# A helical minibinder on a GPW/gp25 family protein

The starting design was an 87-residue minibinder that lay against its target, a GPW/gp25 family protein from Enterobacteriaceae, through two helices.

Target sequence: MNGTNIRTGRRLAGVSHLRQSVEDILTTPVGTRVLRRDYGSQLPALVDNPQDEQTRMNILRETAGALARHEPRLLLIKVTVRYDGPGAFTLILEGKEKRTGQSLIQEVTVYGRNRQY

Starting design: DKKKDADSEFSEAEAERLIEIFIEIFKEIIKAIKKGAKDKEEVMSQFIILEVYLKQMKEDAKDNPELQKILEKLEEFLEKLMKEFKK

In silico complex, binder last:
């Protein structure tokens, strides 16, 4: 009645679903989904690499590639790789939803695959 | 034909809109270069992202020769910009 619809998720589902998809793609190691073995990214495998410029470039390529392959609704404009210490890196993503042009800014922290404890 | 079965494929209208957005990204890169961007790595990362997207778009649009021509021209333009930026 006053626009307080429990289904406010229609707008949030659009952007929120996109954010969830982006995080899932980037943090899911390739080969871990039985029915979609190409789904995900190689980013978890890059966490244990040296934190140097070559690895930064590989992270950039894989981030853009994984999103281009698996999230066609997103236009990725900028990626910043932030190293805050060993064992993880953080991606600061800037992009737009292709249909609406709506801007998206998102942080995704990626941990290595050996983090099982 | 197969075109009808590919509703999830990249449409011409979506391609044109995407190209316009990519042109805006090119403009932002040029602005950063002209301002003497403090972080050349940031500019190079944007070039890399655009290069990856263009490659993916060409794969997705293999059945659309007009879009292929546009994407080839964008790739040529990007290549020239990267060479100029490295100088």
């Amino acid at each position: 009645m006053n626009g307080t619809n429990i289904r406010t998720g229609r707008r949030l589902a659009g952007v929120s679903h996109l954010r969830q998809s982006v995080e899932d793609i980037l943090t899911t190691p390739v080969g871990t989904r039985v029915l979609r073995r190409d789904y995900g990214s190689q980013l978890p495998a890059l966490v244990d690499n040296p934190q140097d410029e070559q690895t930064r470039m590989n992270i950039l390529r894989e981030t853009a590639g994984a999103l281009a392959r698996h999230e066609p609704r997103l236009l990725l404009i900028k990626v910043t790789v932030r190293y805050d210490g060993p064992g993880a890196f953080t991606l600061i993503l800037e992009g737009k939803e292709k249909r609406t042009g709506q801007s998206l800014i998102q942080e995704v922290t990626v941990y290595g695959r050996n983090r099982q404890y | 034909d197969k075109k009808k079965d590919a509703d999830s494929e990249f449409s011409e209208a979506e391609a044109e809109r995407l190209i316009e957005i990519f042109i805006e990204i090119f403009k932002e890169i040029i602005k950063a270069i002209k301002k003497g961007a403090k972080d050349k790595e940031e500019v190079m990362s944007q070039f890399i992202i655009l290069e990856v997207y263009l490659k993916q778009m060409k794969e997705d649009a293999k059945d659309n020769p007009e879009l292929q021509k546009i994407l080839e021209k964008l790739e040529e333009f990007l290549e020239k910009l990267m060479k100029e930026f490295k100088k």

Binder helix 2 ran along a target helix and the strand beside it. Its I49 packed against target L76, K78 and V79, while its Y53 hydrogen-bonded to the backbone of target L74 and L76. Helix 1 covered target L75 and I77 and reached the lysines K96 and K98.

All structures and effects described here were computed rather than measured. Each design was made from, and compared with, the best so far, called the incumbent.

## The binder's loop and the two helical faces

With E9→V present, the binder's predicted hold on the target stayed about the same. Neither side chain at this loop position made steady contact with the target, and the edit was dropped.

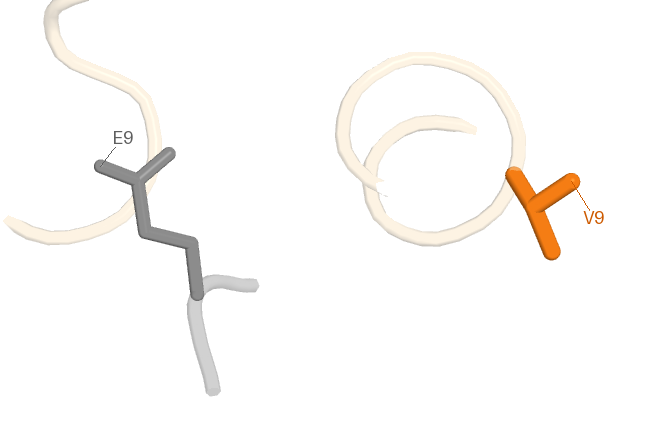
Binder E9→V, with the old binder laid onto the new pose; close-ups show old side chains gray, new ones orange and target residues blue, though none is near enough to draw here. In every panel, a dashed line is a polar contact in that particular model; the text follows the consensus of the predictions, so the two can differ.

Predicted affinity for the design combining L18→Y, E41→I, I48→Y and I49→A fell sharply, and no reliable pose emerged. Binder I48 had rested on target M57, and I49 on the strand. Enlarging one while shrinking the other may have spoiled the fit, but no edit could be blamed individually.

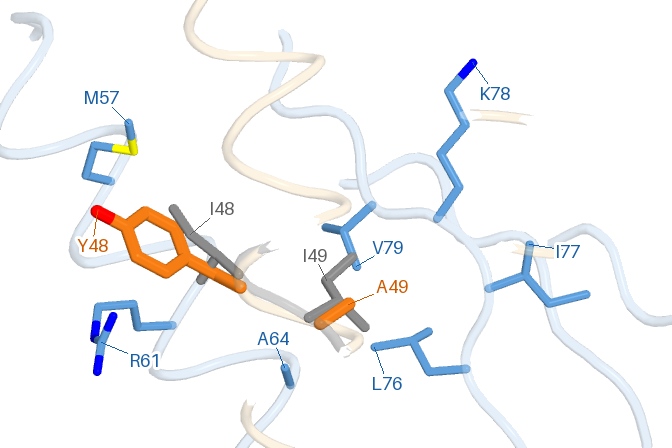
Binder I49→A and I48→Y, with target M57, R61, A64 and L76 to V79.

The I25→T design was predicted to bind about as tightly as the incumbent. Isoleucine had packed against target I77, whereas the smaller threonine only grazed target L76. That helix 1 contact appeared dispensable, and the incumbent stood.

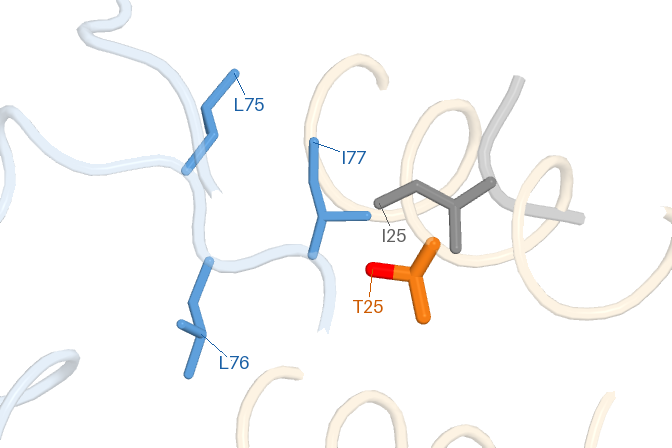
Binder I25→T, with target L75, L76 and I77.

When E42→D was introduced, modelled binding changed little. The shorter acid gave up packing against target K78 but kept the salt bridge, suggesting that the extra length added little. The edit was not retained.

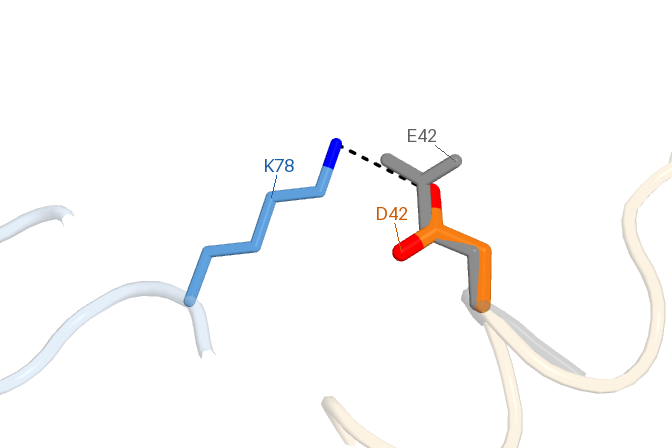
Binder E42→D, with target K78.

With E14→M, R17→K, E41→R and I49→E together, the predicted hold loosened greatly, leaving no trustworthy pose. Burying a charge in the largely nonpolar site of binder I49 would be costly, although the accompanying edits kept that explanation tentative.

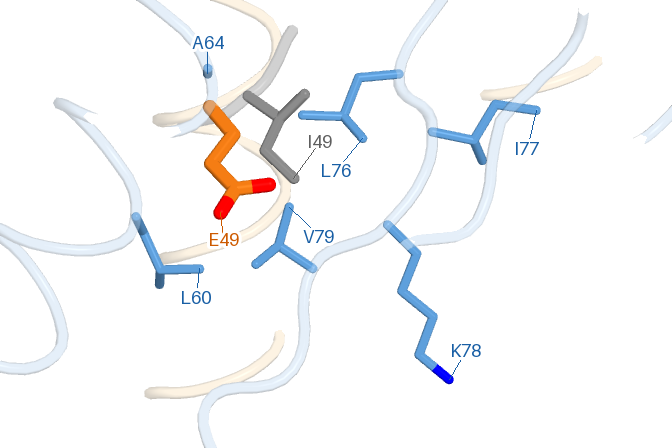
Binder I49→E, laid onto the earlier design's pose, with target L60, A64 and L76 to V79.

Predicted affinity for the design carrying R17→I, I25→M, E42→D and V52→A stayed level. The binder lost its hydrogen bond to the backbone of target K98 and its salt bridge to target K78. However, binder M25 spanned target L75 and I77, and binder A52 still met target A64. The changes were either minor or offsetting, and none was kept.

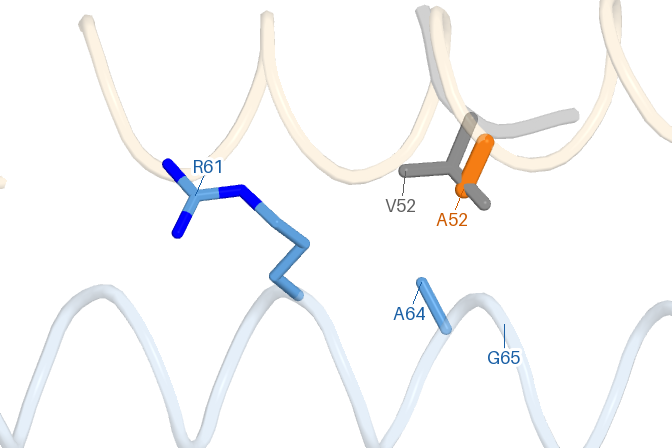
Binder V52→A, with target R61, A64 and G65.

## Around target R56, L60 and the strand

The S45→D design was predicted to bind more tightly than the incumbent. Serine had packed against target L60; aspartate kept that contact and added a salt bridge to target R56. Binder I48 and I49 also gained packing on target L60, and binder E41 on target R56. A short acid seemed to pair with the arginine while letting the helix settle closely. This design became the incumbent.

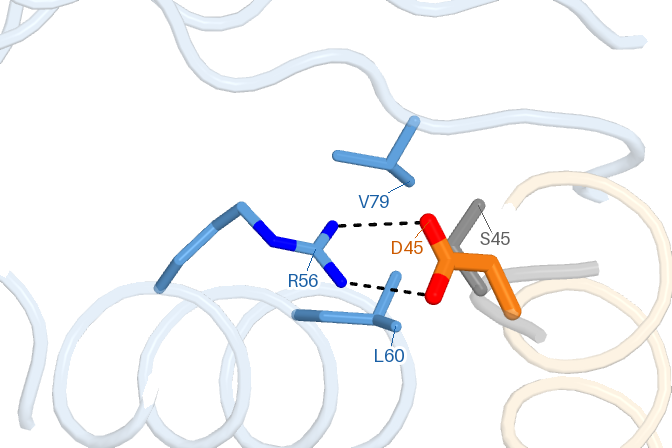
Binder S45→D, with target R56, L60 and V79.

When E24→R, D45→A, I49→F and Q56→R were introduced, modelled binding became far weaker, with no dependable pose. The edits removed the acids paired with target K96 and R56, added positive charge near a basic surface, and put a ring in the central I49 site. Any of these could have contributed.

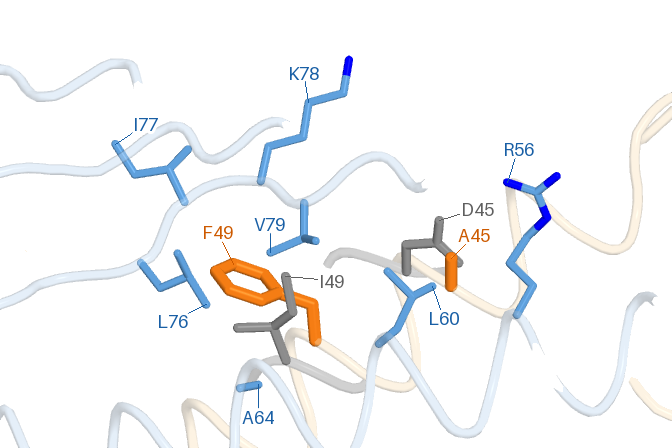
Binder I49→F and D45→A, with target R56, L60, A64 and L76 to V79.

With E24→I alone, the predicted hold was essentially unchanged. A salt bridge to target K96 gave way to packing on target L75, apparently an even trade, so the glutamate stayed.

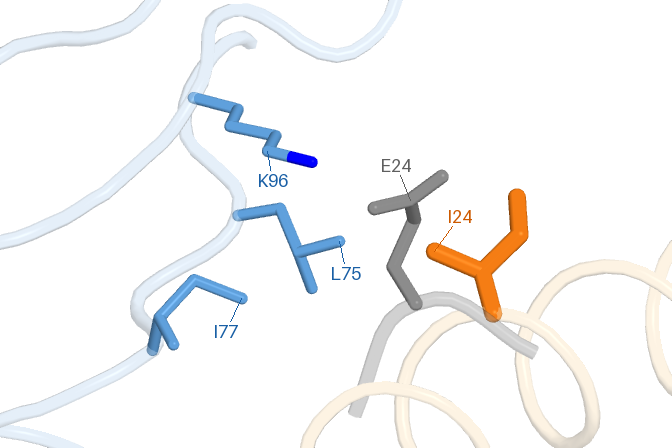
Binder E24→I, with target L75, I77 and K96.

## The strand edge and the target helix

Predicted affinity for the design with I21→V, E42→K, Y53→R and Q56→W went down. Binder R53 packed on target L75 but lacked the tyrosine's backbone hydrogen bonds, and binder K42 faced target K78 with a like charge. Binder V21 no longer reached target K98, while W56 kept the contacts with target A68 and R69. Lost hydrogen bonds and repulsion were plausible causes, though neither was isolated.

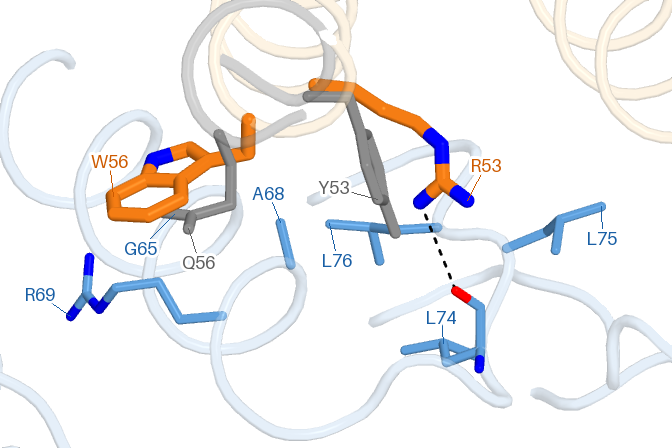
Binder Y53→R and Q56→W, with target G65, A68, R69 and L74 to L76.

The design combining E24→Q, E42→M, D45→G and Y53→F was predicted to bind far less tightly than the incumbent, and its pose shifted. Salt bridges to target K96, K78 and R56 disappeared. Phenylalanine, lacking the hydroxyl, made no hydrogen bonds to the target strand and lay on target L75 instead. New packing elsewhere apparently could not replace these polar anchors.

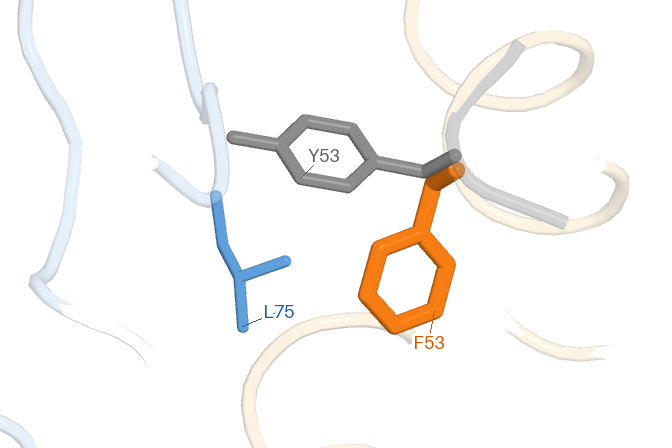
Binder Y53→F, with the old binder laid onto the new pose and target L75 drawn.

When I48→L was introduced, modelled binding stayed about the same. Leucine packed on target M57 instead of L60 and R61, suggesting that this nonpolar patch accepted either shape. Isoleucine remained.

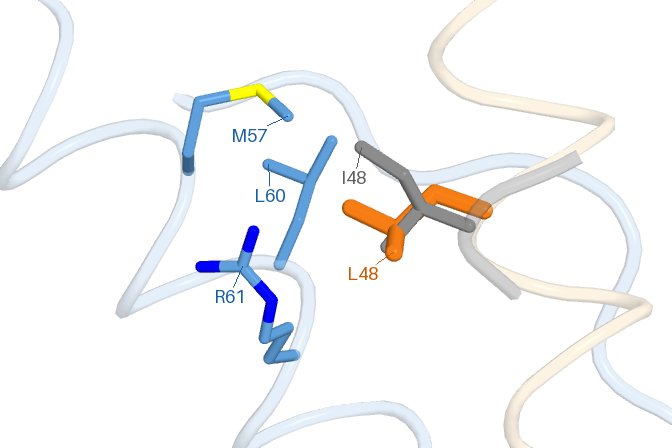
Binder I48→L, with target M57, L60 and R61.

With Q56→V present, the predicted hold was much as before. Valine packed against target A68 and R69 as glutamine had, so the amide seemed unnecessary. The incumbent was unchanged.

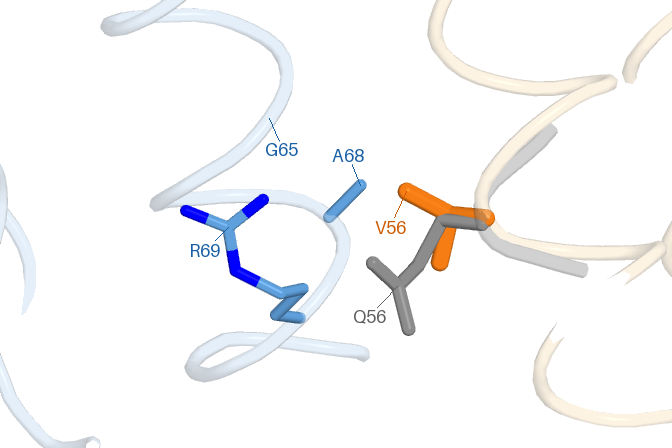
Binder Q56→V, with target G65, A68 and R69.

## Target K98, R56 and the periphery

Predicted affinity for the I21→Q design stayed level. Glutamine preserved packing on target L75 and K98 and added a hydrogen bond to that lysine. The site evidently tolerated a polar residue, but the edit was not adopted.

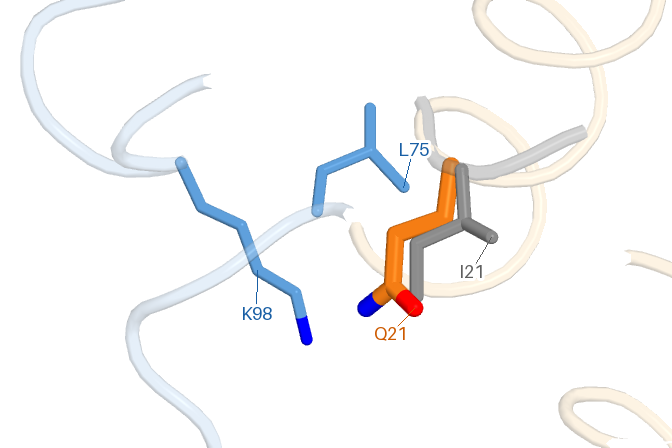
Binder I21→Q, with target L75 and K98.

The D45→Y design was predicted to bind less tightly than the incumbent. Tyrosine hydrogen-bonded to target E53 and R56 and packed on target R56, M57 and L60. Yet the salt bridge was gone, as was the packing of binder E41 on target R56. A compact charged partner appeared to be worth more here than broader contact, and aspartate stayed.

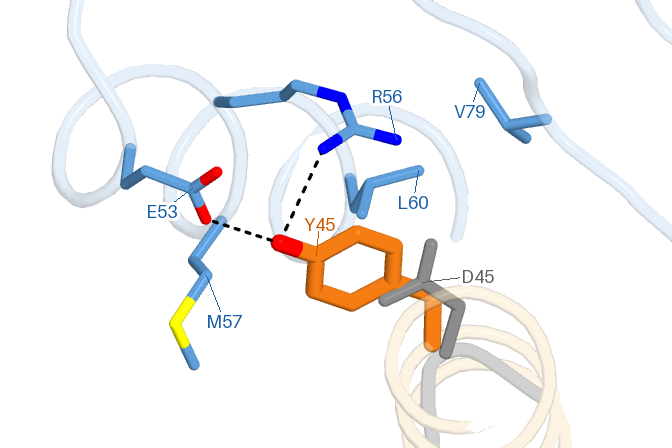
Binder D45→Y, with target E53, R56, M57, L60 and V79.

When R17→D, I21→D, Q46→R and Q56→V were introduced, modelled binding improved, and this design became the incumbent. Binder D21 kept its packing and formed a salt bridge with target K98. Binder D17 made no steady contact, but replacing arginine removed a positive charge near that lysine. Binder R46 packed on target K78 despite their like charges, and binder K55 came near the similarly charged target R61. Since Q56→V alone had been neutral, better charge matching around target K98 was a plausible, unisolated explanation.

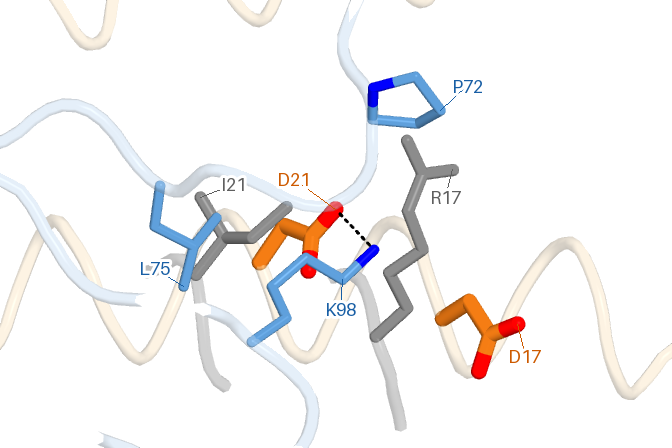
Binder I21→D and R17→D, with target P72, L75 and K98.

With F10→Y present, the predicted hold remained about the same. Neither ring at this loop position touched the target steadily. Binder K55 was no longer close to target R61, with no evident benefit, and the edit was left out.

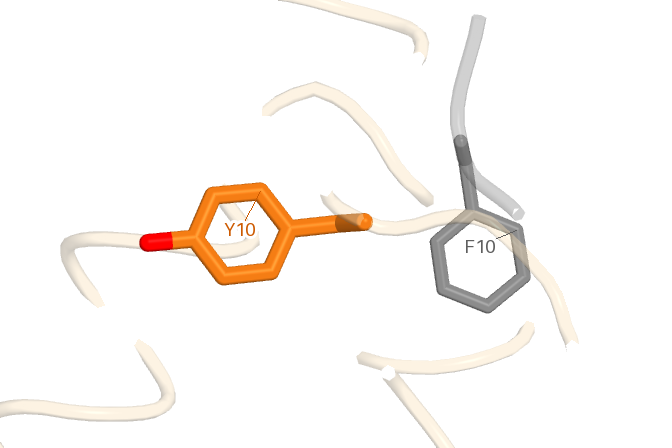
Binder F10→Y, with no target residue near enough to draw.

## The assembled interface

The best design carried S45→D together with R17→D, I21→D, Q46→R and Q56→V. It had a confidently modelled interface and was predicted to bind far better than the starting design.

Final design: DKKKDADSEFSEAEAEDLIEDFIEIFKEIIKAIKKGAKDKEEVMDRFIILEVYLKVMKEDAKDNPELQKILEKLEEFLEKLMKEFKK

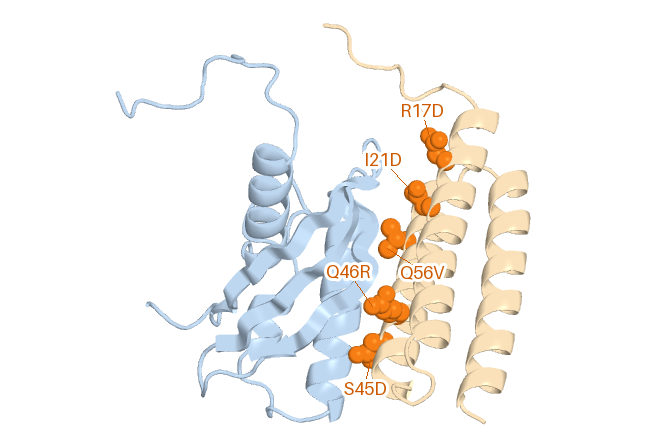
The final complex, target pale blue and binder pale orange, with side chains that differ from the start as orange spheres.

## What the target asked of a binder

The predictions favored a nonpolar center bordered by acids. Binder I48, I49 and V52 covered the target's M57, L60, A64 and L76, and binder Y53 tied the helix to the target strand's backbone. Every design that replaced I49 or Y53 fared worse, always alongside other edits, so keeping isoleucine and tyrosine there was the cautious choice.

The clearest preference was for aspartate at binder position 45, facing target R56, where it outperformed both serine and tyrosine. Aspartate at binder position 21, facing target K98, belonged to the other favorable change. Binder acids at 24 and 42 paired with target K96 and K78, though these pairs seemed individually expendable. Binder positions 25 and 56 tolerated smaller side chains, and the loop edits offered nothing.

The predictions argued against bulk in place of the acid at binder position 45 and, less directly, against reshaping or charging position 49, losing the hydroxyl at 53, or stripping several acids from the border at once.